# Interface edits to an antibody Fv against a bacterial cyclophilin-like domain-containing protein

The starting design was an antibody Fv modelled against a bacterial cyclophilin-like domain-containing protein, possibly a single domain of it.

Target: MVSEMQIKFTSNGKTMQATLESNNAAKHFYQLLPLTLKVEDFANAEKIATLPEKLNLQGLPAGTDADAGDITYYAPWGNLALFYKQQSYANGLIKLGKITGDSQFFKSLGQADVTIEPL

Starting design: VH: QVQLVQSGAEVKKPGSSVKVSCKASGYTFTEYFISWVRQAPGQGLEYLGIISSDDAFKNYNEKFKGRVTITADKSTSTAYMELSSLRSEDTAVYYCARVNFYSSSDEYNTYVWGQGTMVTVSS VL: DVVMTQSPLSLPVTLGQPASISCRSSQSLDENLPFVLLYWFQQRPGQSPRRLIYEGSKRDSGVPDRFSGSGSGTDFTLKISRVEAEDVGVYYCMQGREPPYTFGQGTKLEIK

HC and LC mark the binder's heavy and light chains, numbered sequentially along each, and unprefixed residues belong to the target. HC F33, HC F57 and HC F101 gathered around an aromatic patch formed by F42, Y74 and W77, while HC Y102 reached E46. CDR-H2 ran beside target residues 41–44, CDR-L1 covered A62, A75 and P76, and CDR-L3 bordered W77. All structures and effects on binding described here were computed predictions, not measurements.

1. HC F57W enlarged a CDR-H2 ring that rested on F42 and W77. Following the edit, the complex was predicted to be more stable. Tryptophan kept both partners and probably covered them more fully. This variant became the working design.

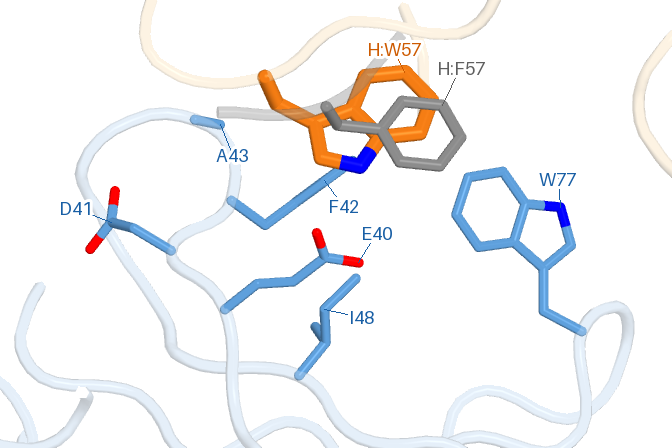
HC F57W beside F42 and W77, with the old side chain gray, the new one orange and target residues blue. The close-ups each come from a single predicted structure, whose polar contacts are dashed; some don't hold up in repeat predictions, and the text doesn't count them.

2. LC E98K reversed the charge of a CDR-L3 residue that grazed W77. With this edit, predicted binding fell sharply. No reliable pose emerged, and the faint original contact did not explain so large a loss.

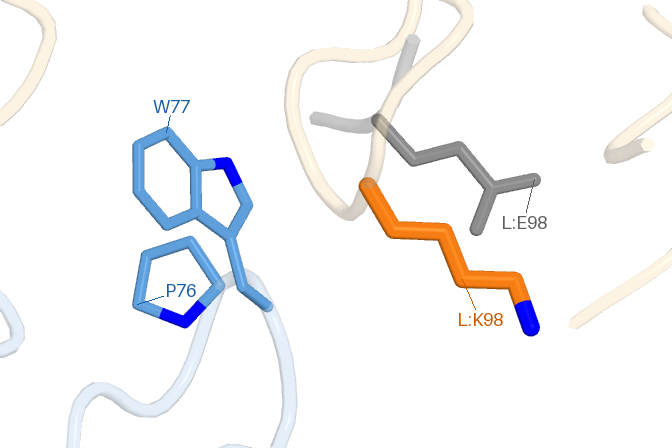
LC E98K near P76 and W77.

3. HC W57Y + LC P34D changed the ring lying on F42 and W77 and the CDR-L1 proline against A62. The predicted effect was much weaker binding. The variant could not be placed with confidence. Reduced aromatic coverage or a looser, more charged CDR-L1 could have been responsible.

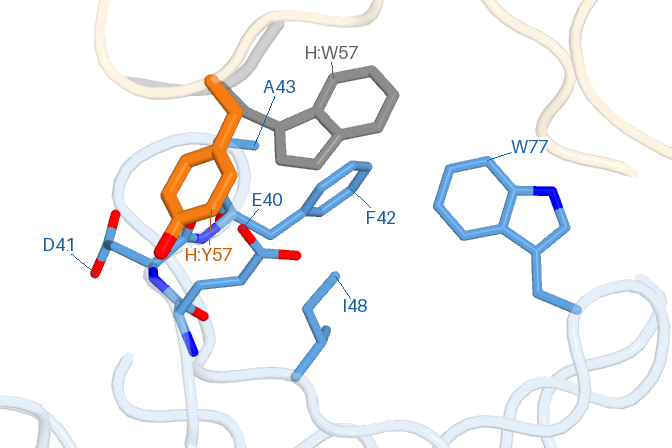
HC W57Y superimposed on the earlier pose, beside F42 and W77.

4. LC L33H + LC P34Y + LC Y101R replaced, respectively, a contact with A75 and P76, a contact with A62, and a marginal contact with W77. Predicted affinity was severely compromised. No dependable arrangement was found. Bulkier or more polar side chains may have suited this nonpolar surface poorly.

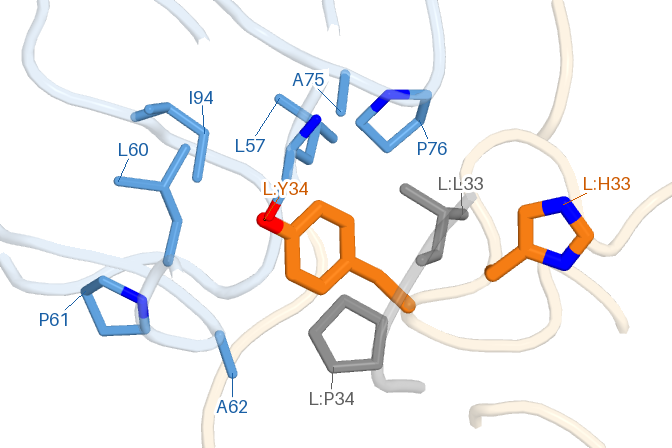
LC L33H and LC P34Y near A62, A75 and P76.

5. HC A56S + LC R97L altered a CDR-H2 alanine that skimmed D41 and a CDR-L3 arginine close to the similarly charged K54. After these edits, the modelled complex was more stable. The serine hydrogen-bonded to the backbone of A43 and N44, the leucine brushed P76 and W77, and HC S52 settled against A43. Both the new bonding and relief of charge repulsion plausibly helped, though their shares were unresolved. Both edits entered the working design.

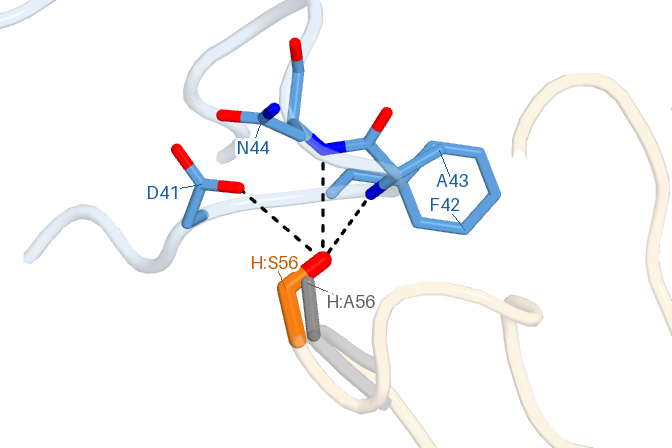
HC A56S beside D41, A43 and N44.

6. HC S56N + HC Y102M + HC S105D changed that backbone-binding serine, the CDR-H3 tyrosine bonded to E46 amid Y74, Q87, A90 and L93, and a serine with no persistent contact. With these edits, expected binding dropped steeply. The pose became uncertain, perhaps because two hydrogen-bonding positions were disturbed together.

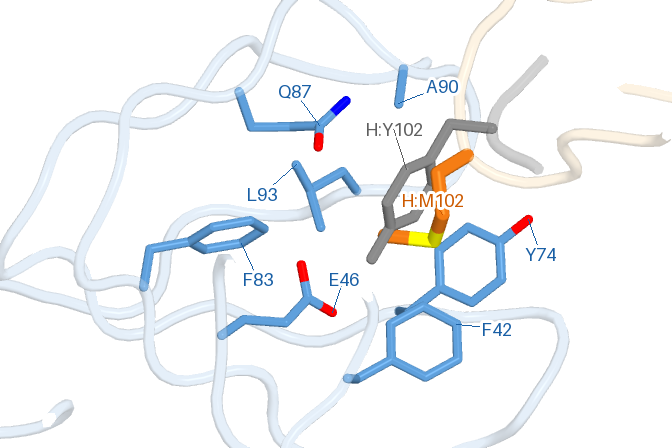
HC Y102M among E46, Y74, Q87, A90 and L93.

7. HC S52D + LC G96W + LC Y101F replaced a CDR-H2 serine against A43, a CDR-L3 glycine without steady contact, and a tyrosine at the fringe of W77. The computed effect was stronger binding. The aspartate stayed against A43 and added a hydrogen bond to its backbone. HC D54 left A43 and moved its bond from the backbone of N44 to the side chain, while HC Y102 gained contact with F42. Neither new LC residue touched the target consistently, so better CDR-H2 bonding was a plausible cause, although indirect LC effects remained possible. All three edits were carried forward.

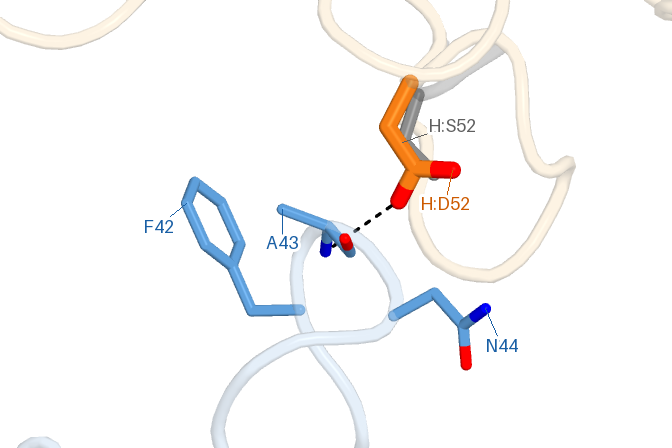
HC S52D beside F42, A43 and N44.

8. LC L33D put a carboxylate where leucine lay against A75 and P76. Computed affinity was greatly reduced. No trustworthy pose remained, probably because covering this patch would strip water from the aspartate without supplying a polar partner.

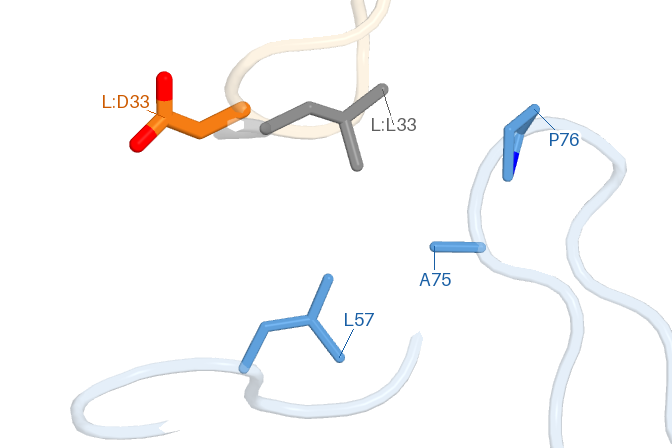
LC L33D near L57, A75 and P76.

9. HC E31D + HC F33L + LC E98Q changed a CDR-H1 glutamate with no lasting contact, the ring against F42 and A43, and the glutamate grazing W77. Following these edits, the complex was predicted to be less stable. HC L33 lost the ring's contacts, while contacts at the other two positions were unchanged. Lost packing was the simplest explanation, though it was not tested alone.

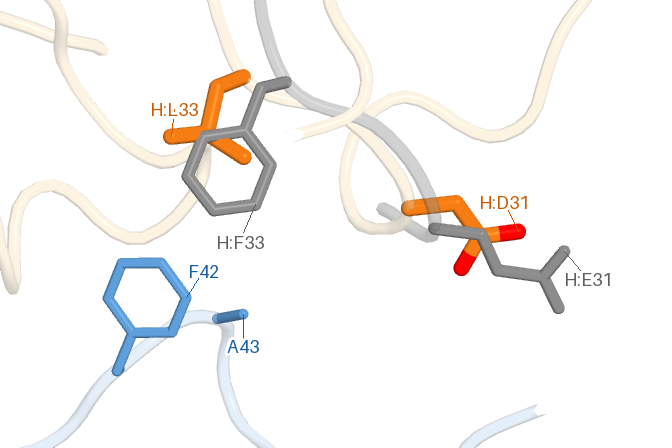
HC F33L and HC E31D with F42 and A43.

10. HC S103K lengthened a CDR-H3 residue whose backbone hydrogen-bonded to that of N91. With lysine here, modelled binding went down markedly. The bond gave way to a glancing contact with Y89, and HC F101 lost Y74. The long, charged side chain probably displaced the loop, suggesting that even a backbone bond can depend on side-chain choice.

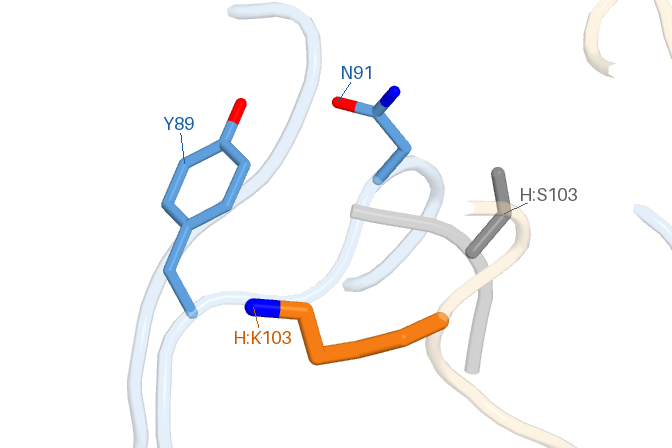
HC S103K near Y89 and N91.

11. HC F33L + LC W96A + LC P99F replaced the ring on F42 and A43, a tryptophan without steady contact, and a CDR-L3 proline against W77. The expected effect was weaker binding. HC L33 retained only F42, and HC D54 lost its bond to N44. Meanwhile, the LC A96 backbone bonded to W77, LC F99 and LC F101 lay against W77, and LC L97 met P76. These LC contacts apparently did not offset the losses.

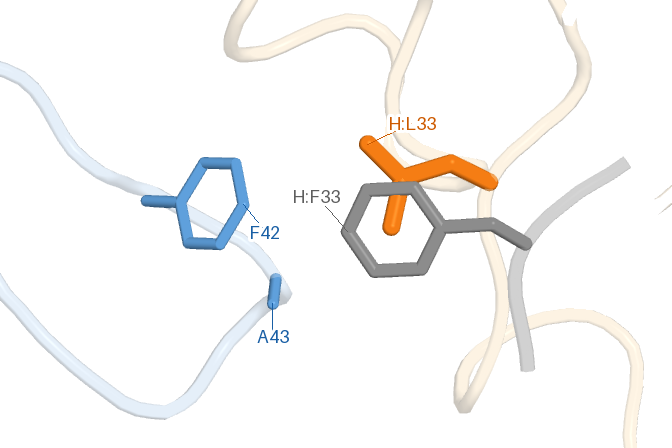
HC F33L beside F42 and A43.

12. HC D54T + HC W57I + HC S103N changed the residues that bonded to N44, covered F42 and W77, and paired with the N91 backbone. Predicted affinity was heavily compromised. Threonine only brushed N44, isoleucine had no steady partner, and asparagine grazed A90. HC F33 and HC D52 also lost A43. New contacts, including a bond from the HC F101 backbone to Y74, seemingly could not compensate for the loosened CDR-H2.

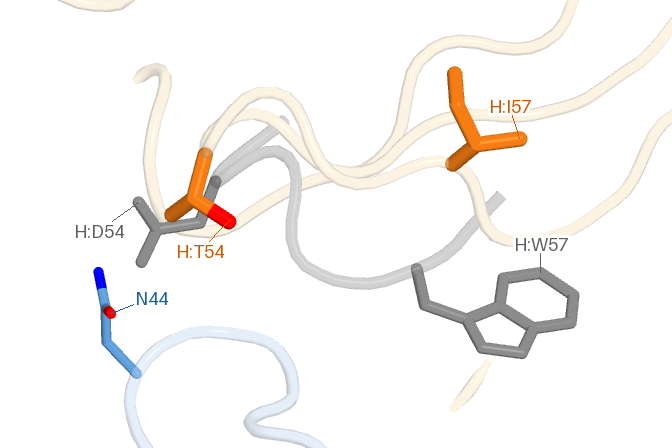
HC W57I and HC D54T with N44, the earlier binder superimposed on the variant's pose.

13. HC Y102R replaced the tyrosine that bonded to E46 and nestled among F42, Y74, Q87, A90 and L93. After the edit, the modelled complex was far less stable. Arginine formed a salt bridge with E46 but kept only Y74 and A90 as packing partners. Filling this site with a ring appeared to matter more than pairing charges.

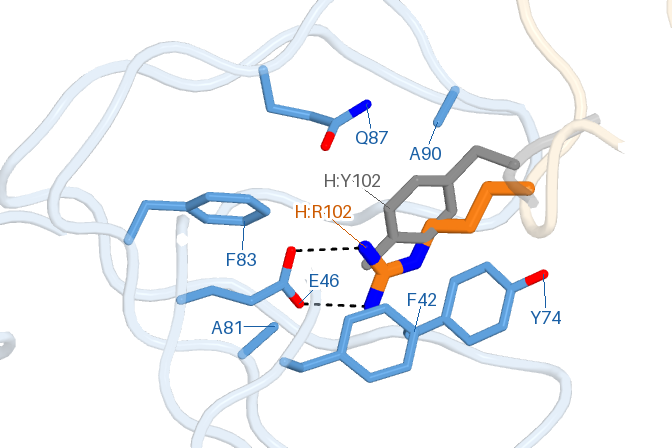
HC Y102R among F42, E46, Y74, Q87 and A90.

14. LC E55L replaced a CDR-L2 glutamate that hydrogen-bonded to N91. With this edit, predicted binding went down. Leucine still touched N91 but could not bond to its amide, which probably accounted for the loss.

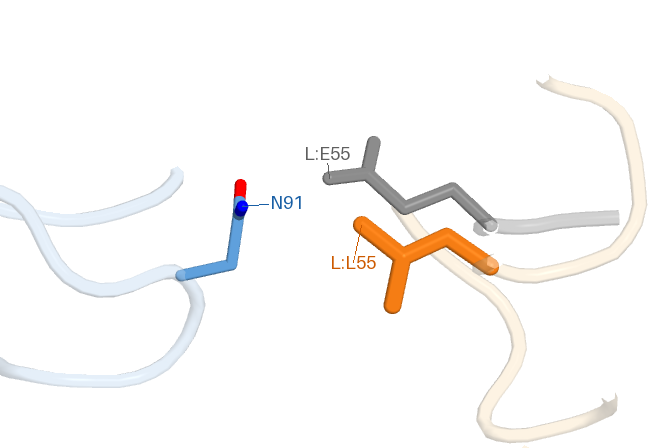
LC E55L beside N91.

15. HC F101Y + LC P99W altered the CDR-H3 ring among F42, Y74 and W77 and the proline on W77. The computed effect was much weaker binding. HC Y101 lost Y74 and LC W99 had no steady contact, although LC F101 reached W77. The added hydroxyl, the bulkier CDR-L3 residue, or both may have spoiled the fit.

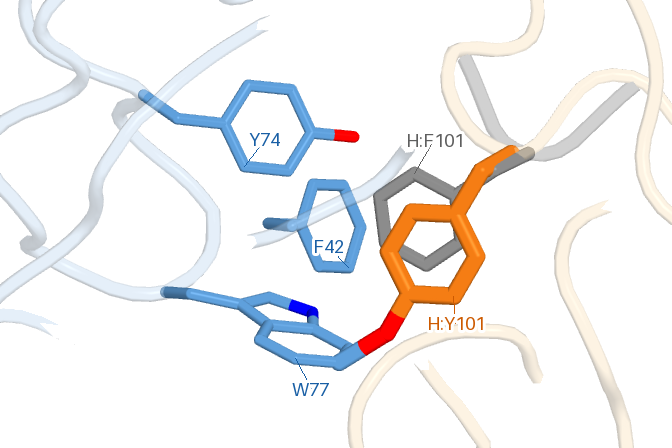
HC F101Y among F42, Y74 and W77.

16. HC F101W + HC S103K enlarged that same ring and the serine paired with the N91 backbone. Expected affinity was strongly impaired. Tryptophan kept F42 and W77 but not Y74, and lysine merely skimmed Y89. Because HC S103K alone had produced similar losses, the effect of tryptophan remained unknown.

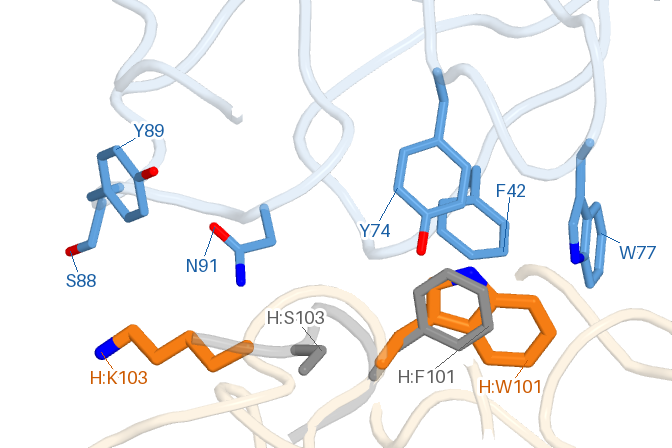
HC F101W and HC S103K with F42, Y74, W77, Y89 and N91.

17. HC D52S + LC P99F reverted the aspartate bonded to the A43 backbone and replaced the proline on W77. Following these edits, the complex was predicted to be much less stable. Serine touched A43 without bonding, HC D54 returned to the N44 backbone, and HC F101 lost Y74, while LC F99 and LC F101 contacted W77. This was consistent with HC D52 organising CDR-H2, although losing the proline may also have contributed.

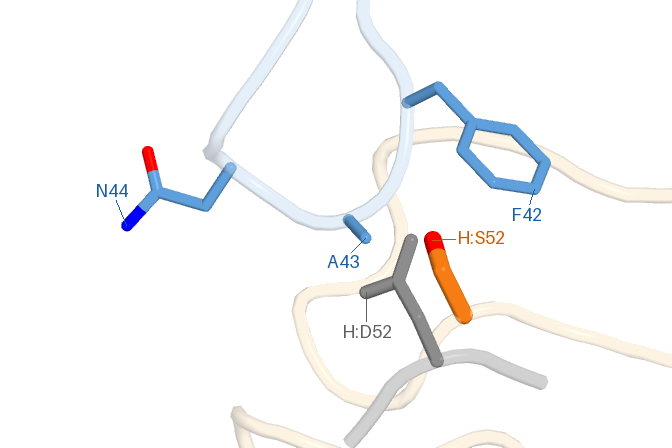
HC D52S beside F42, A43 and N44.

The best design overall was variant 7, which carried HC S52D + HC A56S + HC F57W + LC G96W + LC R97L + LC Y101F. It was predicted to bind far better than the starting design, with moderate confidence in its modelled interface.

Final design: VH: QVQLVQSGAEVKKPGSSVKVSCKASGYTFTEYFISWVRQAPGQGLEYLGIIDSDDSWKNYNEKFKGRVTITADKSTSTAYMELSSLRSEDTAVYYCARVNFYSSSDEYNTYVWGQGTMVTVSS VL: DVVMTQSPLSLPVTLGQPASISCRSSQSLDENLPFVLLYWFQQRPGQSPRRLIYEGSKRDSGVPDRFSGSGSGTDFTLKISRVEAEDVGVYYCMQWLEPPFTFGQGTKLEIK

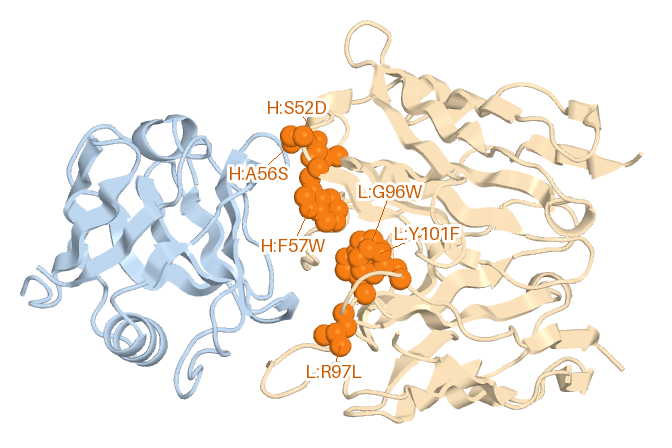
The final complex, with the target pale blue, the binder pale orange and side chains differing from the start as orange spheres.

Overall, the predictions favored aromatic coverage of F42, Y74 and W77, supplied by tryptophan at HC 57 and phenylalanine at HC 33 and HC 101. Tyrosine at HC 102 combined broad packing with a bond to E46. The A43–N44 loop was best matched by short hydrogen-bonding side chains (HC D52, HC D54 and HC S56), and N91 by LC E55 and the backbone of a small HC S103. Around A62, A75, P76 and W77, the preferred design presented nonpolar residues: LC L33, LC P34, LC F35, LC L37, LC L97 and LC P99.

Single edits argued against aspartate at LC 33, lysine at LC 98 or HC 103, arginine at HC 102 and leucine at LC 55. Combined edits suggested, less firmly, avoiding smaller side chains at HC 33 and HC 57, replacement of either contacting LC proline, and positive charge near K54.